# Fitting a helical minibinder to archaeal initiation factor 6

The site on translation initiation factor 6 from a Nitrososphaeria archaeon posed a problem of mixed chemistry. Leucine, methionine and aromatic side chains lay among polar loops bearing both positive and negative charges, so an 81-residue minibinder had to cover greasy surface without stranding polar groups. All structures and binding outcomes here were computed, not measured.

Target sequence: MLSCGVRKIPANKLSESNVQLIDILGTPHIGLFATVNDEYILISQLVSANKIRILEEFLGVTAITTSVSGTHLIGPMVAMNSNGILLPSTTLDEEVDIIKKSVSDMNVDVLDCKLTALGNLIAANNRGAIASPEFGSAEIRKISDVLGVEVFKMTIASRSYVGSICLVTDRGGLIHVDASDEDLKRVEEVCHVSVVRSTVNDGMKYIRSGVLANSKGVLIGARTNGPELMTISRGLGL

Starting binder: MRRRRSSSSEDSAKILADAIERYMQLVEKLKDSGESSSEKAAKIEQATKFIKSLLEKSGFKSDIEVFILRNIFDSFVEDLR

In silico complex, binder last:
């Protein structure tokens, strides 16, 4: 068996594509501790100021450091695009206040719902969103009002946690490797971007857990192999 | 005095992330398996109990933080029921 398998993308390719491998808090599961749009990154207070500055510069965003519902697993908890930030019912008043004071021209609101892991249940860009079929009509209207886009209920690969297995920007998208052609085309129609199937972090199917991306850059967990890196870069249009 | 950026807190974040990875991989394996619904449910419950115990041992002492982490894990399980 060869000792040298997947290799990193050459540095000149990375700088041309604005793609970088990174860890956050010592783990390649970077999408667990932050979420990002084209203007802001909402990120755990545990992350060092130096790392936060690197993230701000690479993604062209301003950091909002906080917790959500007393947890640092911000990615799973928050649904966000450039129009709005939707927070779970368990979000503390002080956390809502921090977020509201930190953003301009965005809706910031709480979803009154038993389902609290909103980032696992919703995938959105600025053109559309998909959401778990577990949401009722009232929740779908609230999601749509806050995120400023139409919301389509669907599963992906027969899984309801669509936000953990799909990531979309305004430039492209990634979806679970077992997504059907019908699933993939539906996300493309709703979010108005091309979508590719990939894993991250050397075979992890929960694609959003290993990626932080916007229209300006793509950060990918450092365990990611060369084929995954190239597929993810192509899929997010960078 | 409360510390938000100690090395101990970062170690706990890494342990939590690794536990979440193992849980997500179990869910994916069970989705692809031919096991019965009751066998899948038993394995999910066993894994959920393990992760809840690990969170308690890892120094997550806030009742709110433990509650929220359970809700995150439970969202992964809802589809298998």

The starting design, which met the target through helices 1 and 3, was the first lead. Each trial mutated the current lead and was compared with it.

## Trial 1

With R5F/E28Y/E65S, predicted binding got worse. In helix 1, E28 had formed a salt bridge with target R159 and hydrogen bonds with target H176 and Y206. Tyrosine lay against target M204, K205 and Y206 but gave up those polar links, plausibly at a cost, and the binder moved. Positions 5 and 65 were peripheral.

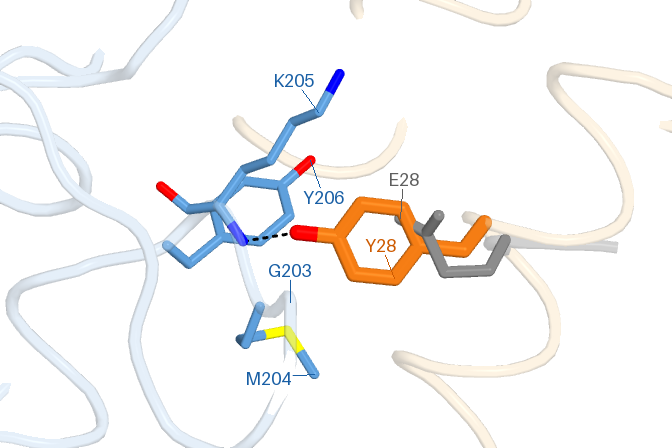
E28Y near target M204, K205 and Y206, with the old binder overlaid on the new pose; in close-ups, old side chains are gray, new ones orange and target residues blue. In every panel, a dashed line is a polar contact in that particular model; the text goes by what most predictions agree on, which may be fewer bonds.

## Trial 2

With R4I/S9I/E28A in place, the binder was predicted to fall far short of the current lead. It could not be placed reliably on the target. R4 and S9 had offered little contact, so the likeliest cause was alanine's inability to replace E28's carboxylate.

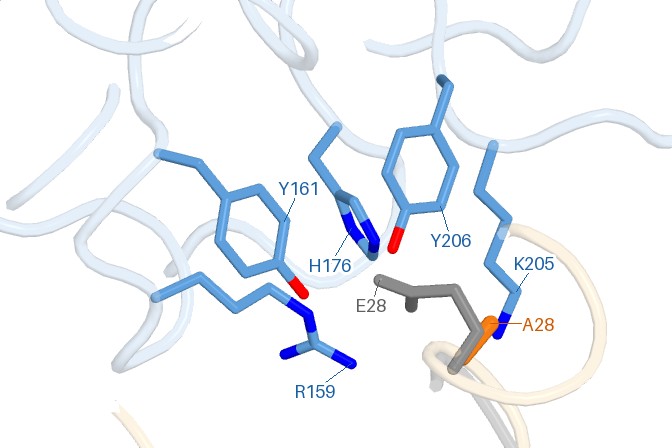
E28A, overlaid on the earlier pose, near target R159, H176, K205 and Y206.

## Trial 3

For this binder, K14R/L16R/F76L severely hindered predicted binding. No trustworthy complex emerged. K14 had been marginal, but L16 had rested on target L73, an awkward neighbor for arginine. In helix 3, leucine may also have been too small to replace F76 against target N120, Y161 and Y206.

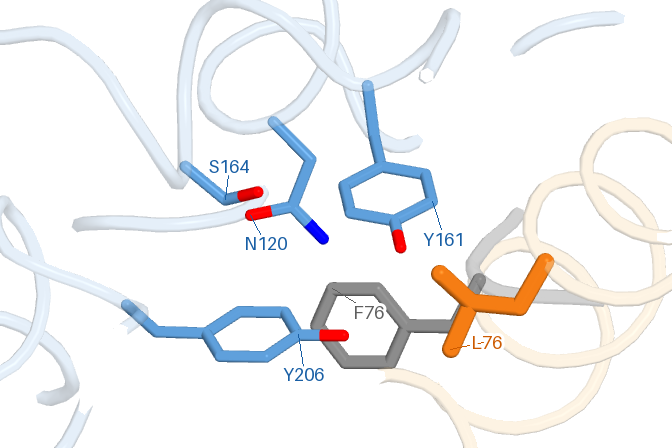
F76L, overlaid on the earlier pose, near target N120, Y161 and Y206.

## Trial 4

E10D/N71D/E78R improved predicted affinity and became the current lead. In helix 3, E78 had sat near target E134, like charge against like, and arginine turned that repulsion into a salt bridge. D71 gained a hydrogen bond to target T116, while D10 loosened its contact with target L25. The helix 3 changes probably shared the credit.

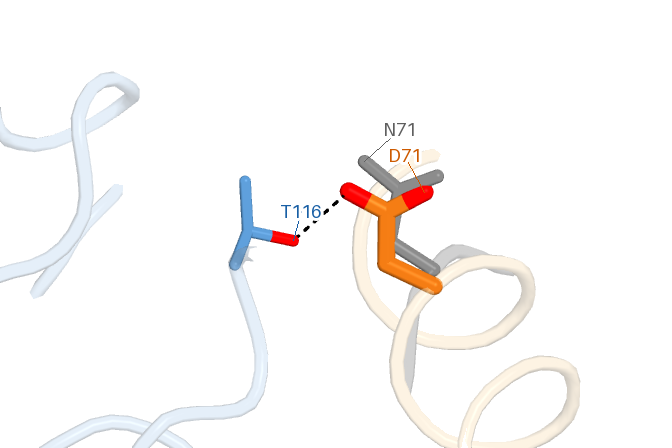
N71D beside target T116.

## Trial 5

When it came to L69M/D71F/D79F, predicted binding got much worse. The model gave no dependable placement. D71 had hydrogen-bonded to target T116, and D79 to both the side chain and backbone of target S160. Phenylalanine could do neither job. L69 had only grazed the target.

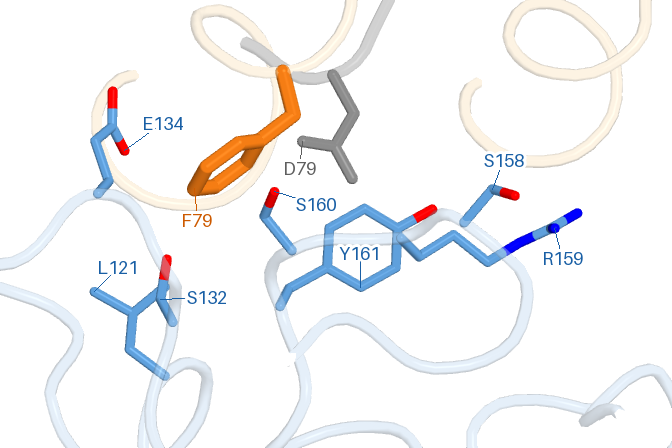
D79F near target R159, S160 and Y161.

## Trial 6

With I20T/D32S/I72T in place, the binder greatly underperformed the current lead in the prediction. Both isoleucines had covered target L73, with I72 also reaching target P76 and M77. The smaller, more polar threonines lost L73 and M77, suggesting that this patch needed hydrocarbon bulk. S32 also forfeited a salt bridge with target R159.

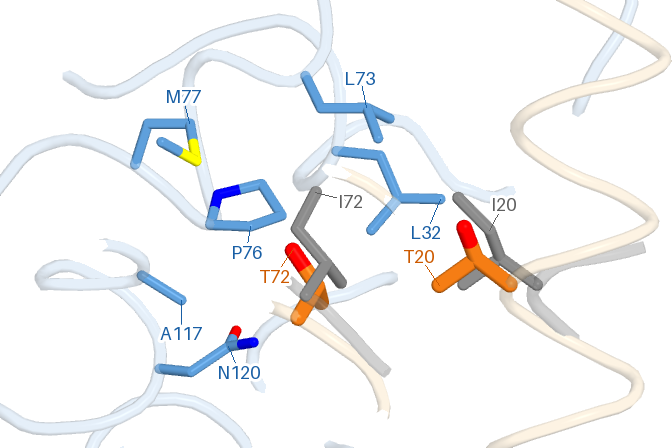
I72T and I20T near target L32, L73, P76 and M77.

## Trial 7

I20V/K31L/E65D was predicted to hinder binding badly. V20 kept target L32 but no longer reached target L73. K31 had lain along target R159 and hydrogen-bonded to the target's S158 backbone, and leucine did neither. D65 loosened its hold on target T71, and binder E28 lost polar links to target K205 and Y206. No single culprit stood out.

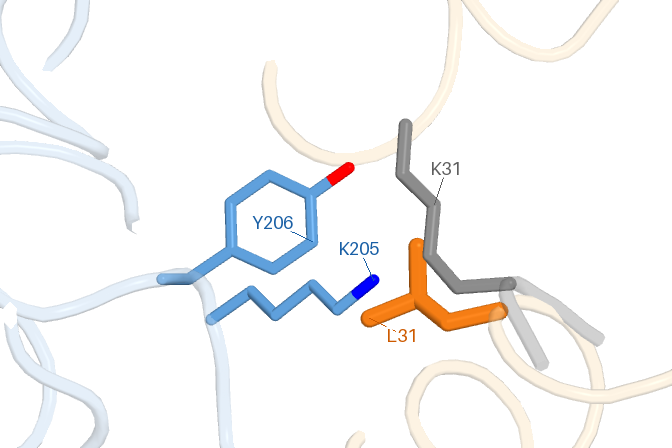
K31L near target K205 and Y206, with the old binder overlaid on the new pose.

## Trial 8

Predicted affinity rose with D10E/I20V/M24Q, which became the current lead. In helix 1, Q24 gave up methionine's contact with target M204 but stayed against target Y206, and its amide hydrogen-bonded to target S209. E10 regained target L25. V20 again missed target L73, so that loss alone probably did not explain trial 7.

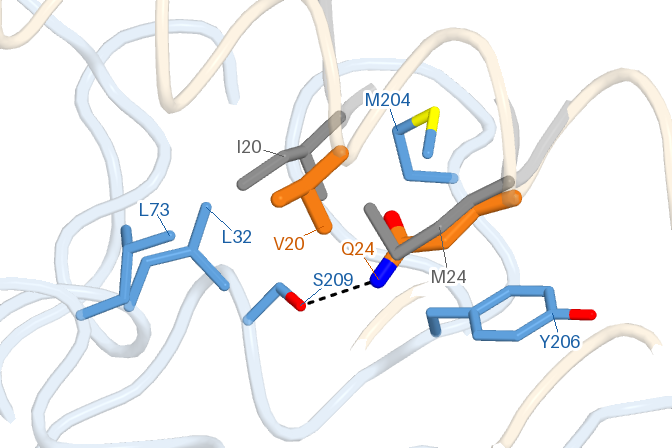
M24Q and I20V near target L32, L73, M204, Y206 and S209.

## Trial 9

As for E10P/V27L/I72Q, modelled binding got far worse. Glutamine left the hydrophobic patch that I72 had covered, and binder S75 and F76 lost their contacts with target N120. Proline weakened the contact with target L25 and may have strained helix 1. Position 27 remained marginal.

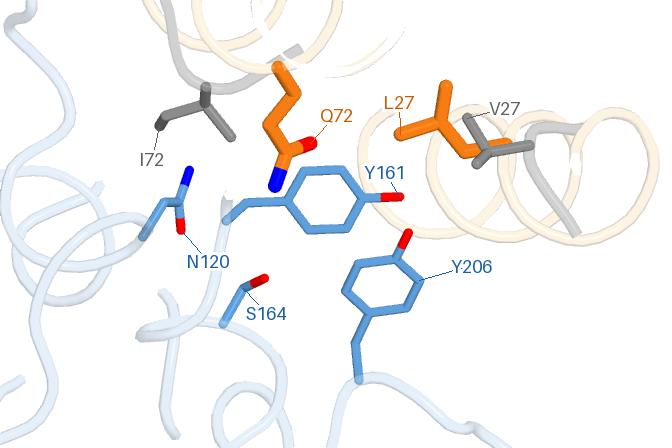
I72Q and V27L near target N120, Y161 and Y206, with the old binder overlaid on the new pose.

## Trial 10

With A13D/I68V/D71R/F76Y in place, the binder was predicted to trail the current lead by a wide margin. Its position became uncertain, leaving several suspects. Aspartate put charge where A13 had faced target L25 and F33, valine shortened a well-seated isoleucine, arginine replaced the partner of target T116, and tyrosine added a hydroxyl to a closely surrounded ring.

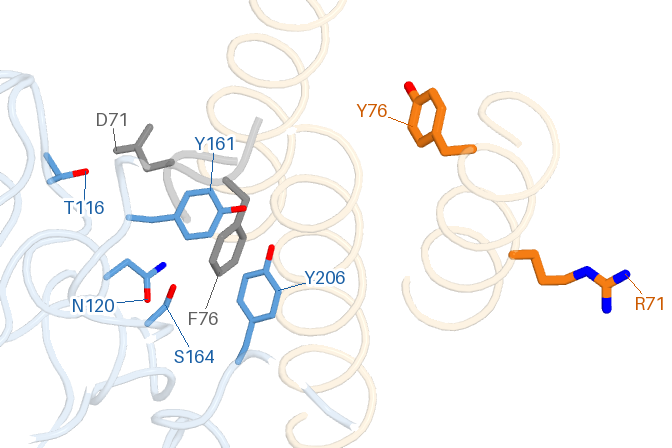
F76Y and D71R, overlaid on the earlier pose, near target T116, N120, Y161 and Y206.

## Trial 11

For this binder, E21I/Q25K/K31F/F73L helped predicted binding, and it became the current lead. I21 stayed against target H29 and M204 but surrendered glutamate's hydrogen bond to H29 and salt bridge with target R223. K25 kept target M204, and F31 kept target R159 without the S158 hydrogen bond. Binder position 73 made no lasting contact. Nonpolar cover may have suited these spots better, though the contacts alone did not explain the gain.

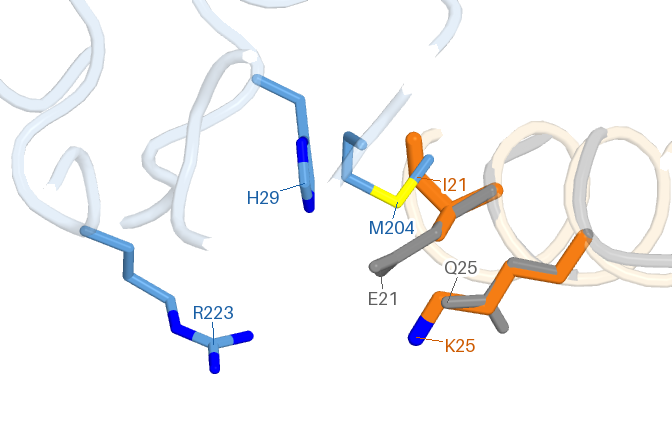
E21I and Q25K near target H29, M204 and R223.

## Trial 12

S12E/E35L/A47G left predicted affinity about level, and the current lead was kept. E12 merely brushed target L46, while position 35, in a loop, and position 47, in helix 2, stayed clear of the target.

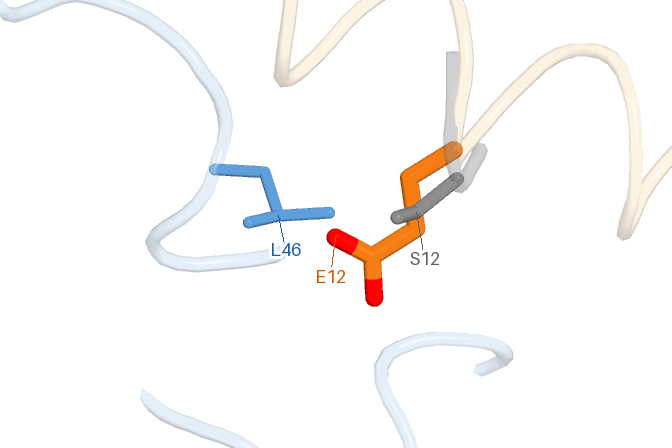
S12E beside target L46.

## Trial 13

With D32E/I68Y/I72A, predicted binding fell sharply. I68 had nestled among target S69, T71, M77 and T90. Tyrosine sat elsewhere, near target N120 and Y206, as the binder repositioned, and A72 lost isoleucine's hydrophobic partners. A larger side chain apparently could not compensate for a smaller one nearby. E32 made no lasting contact.

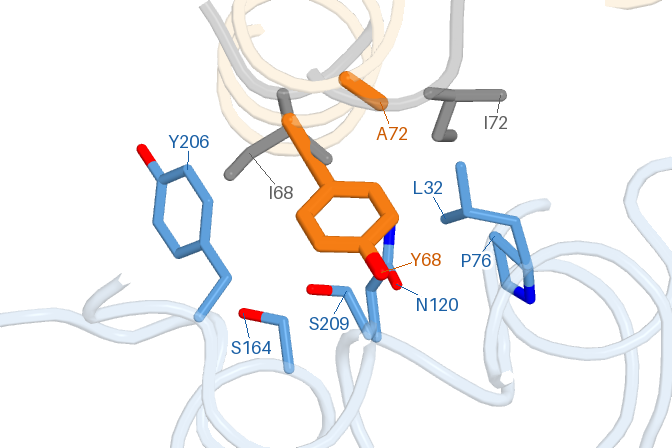
I68Y and I72A near target L32, P76, N120 and Y206, with the old binder overlaid on the new pose.

## Trial 14

With R2K/K14R/I64R in place, the binder roughly matched the current lead in predicted binding and was not carried forward. Where I64 had skimmed target S69, arginine reached target L92 and hydrogen-bonded to the target's T90 backbone, without evident benefit. R14 traded target G26 for L25, and position 2 stayed away from the interface.

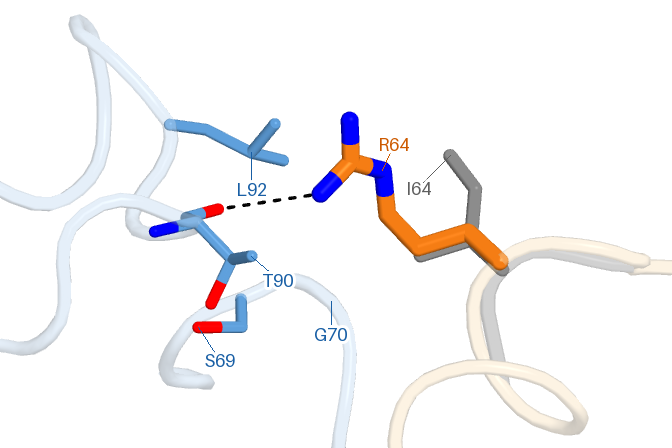
I64R near target S69, T90 and L92.

## Trial 15

V27I/E28D/I72D was expected to hinder binding severely. D28 kept salt bridges with target R159 and K205, although it lost the hydrogen bond to target Y206, and I27 gained contact with target Y161. The stronger suspect was D72, which abandoned the hydrophobic patch to hydrogen-bond with target N120.

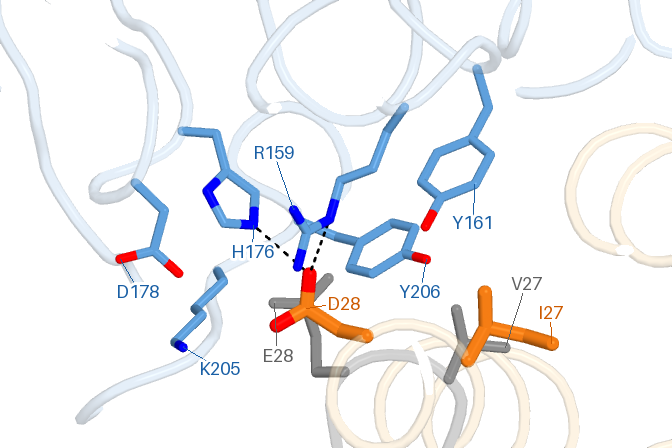
E28D and V27I near target R159, Y161, K205 and Y206.

## Trial 16

Predicted affinity dropped steeply with L16A/E28P/I72T. No credible arrangement was found. Both L16 and I72 had covered target L73 and were now smaller, while proline removed E28's carboxylate and probably disturbed helix 1.

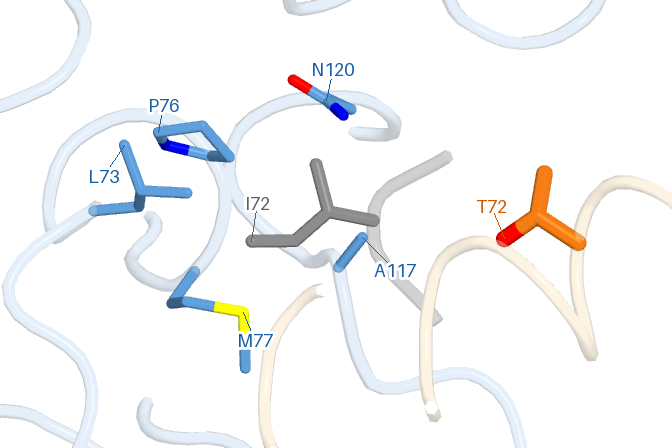
I72T, overlaid on the earlier pose, near target L73, P76 and M77.

## Trial 17

When it came to S6G/I64R/F67K, predicted binding stayed about where it was, and the current lead stood. R64 again found target L92 and the T90 backbone with no clear reward. Positions 6 and 67 made no persistent contact before or after.

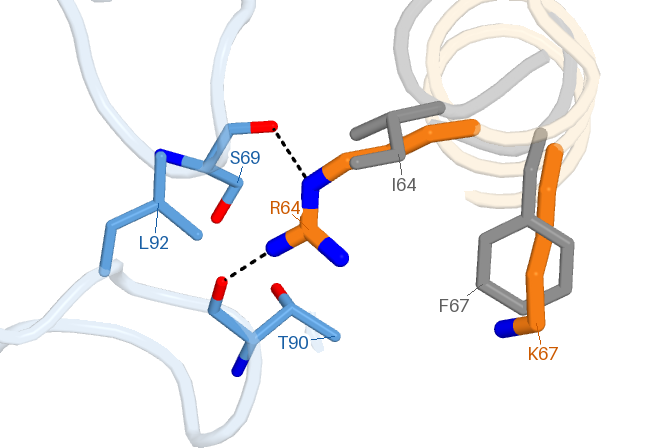
I64R and F67K near target S69, T90 and L92.

## Trial 18

With E28M/I72L/D79T in place, the binder was predicted to do far worse than the current lead. Its placement was unreliable. Methionine could not form E28's salt bridges, threonine may have missed D79's partner, target S160, and leucine changed the shape of I72. Their effects could not be separated.

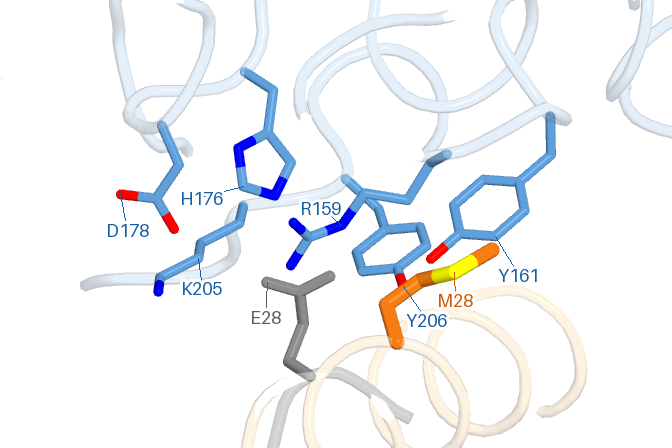
E28M, overlaid on the earlier pose, near target R159, H176, K205 and Y206.

## What the target wants

The best design came from trial 11 and carried I20V/E21I/M24Q/Q25K/K31F/N71D/F73L/E78R relative to the start. It had a confidently modelled interface and far better predicted binding.

Final binder: MRRRRSSSSEDSAKILADAVIRYQKLVEKLFDSGESSSEKAAKIEQATKFIKSLLEKSGFKSDIEVFILRDILDSFVRDLR

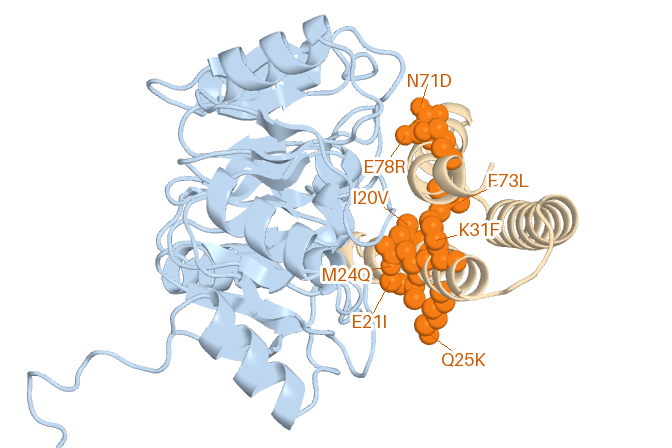
The final complex, with the target pale blue, the binder pale orange and side chains that differ from the start as orange spheres.

The predictions favored a hydrophobic center: binder L16, I68 and I72 over the patch around target L73, P76 and M77, and F76 against target Y161 and Y206. Along helix 1, they favored small A13 facing target F33, V20 on target L32, and nonpolar I21 and F31 against target M204 and R159, respectively.

Around that center, they favored matched polar groups: binder E28 for target R159 and K205, Q24 for target S209, D71 for target T116, R78 for target E134 and D79 for target S160. Peripheral binder positions such as 12, 64 and 67 tolerated change without a predicted gain.

Mutations always came in groups, so these individual roles remain inferences. Still, every variant that altered E28 or I72 was predicted to bind worse. The predictions argued against replacing either, putting charge or smaller side chains on the patch around target L73, or giving bulky rings to the binder's polar positions 71 and 79.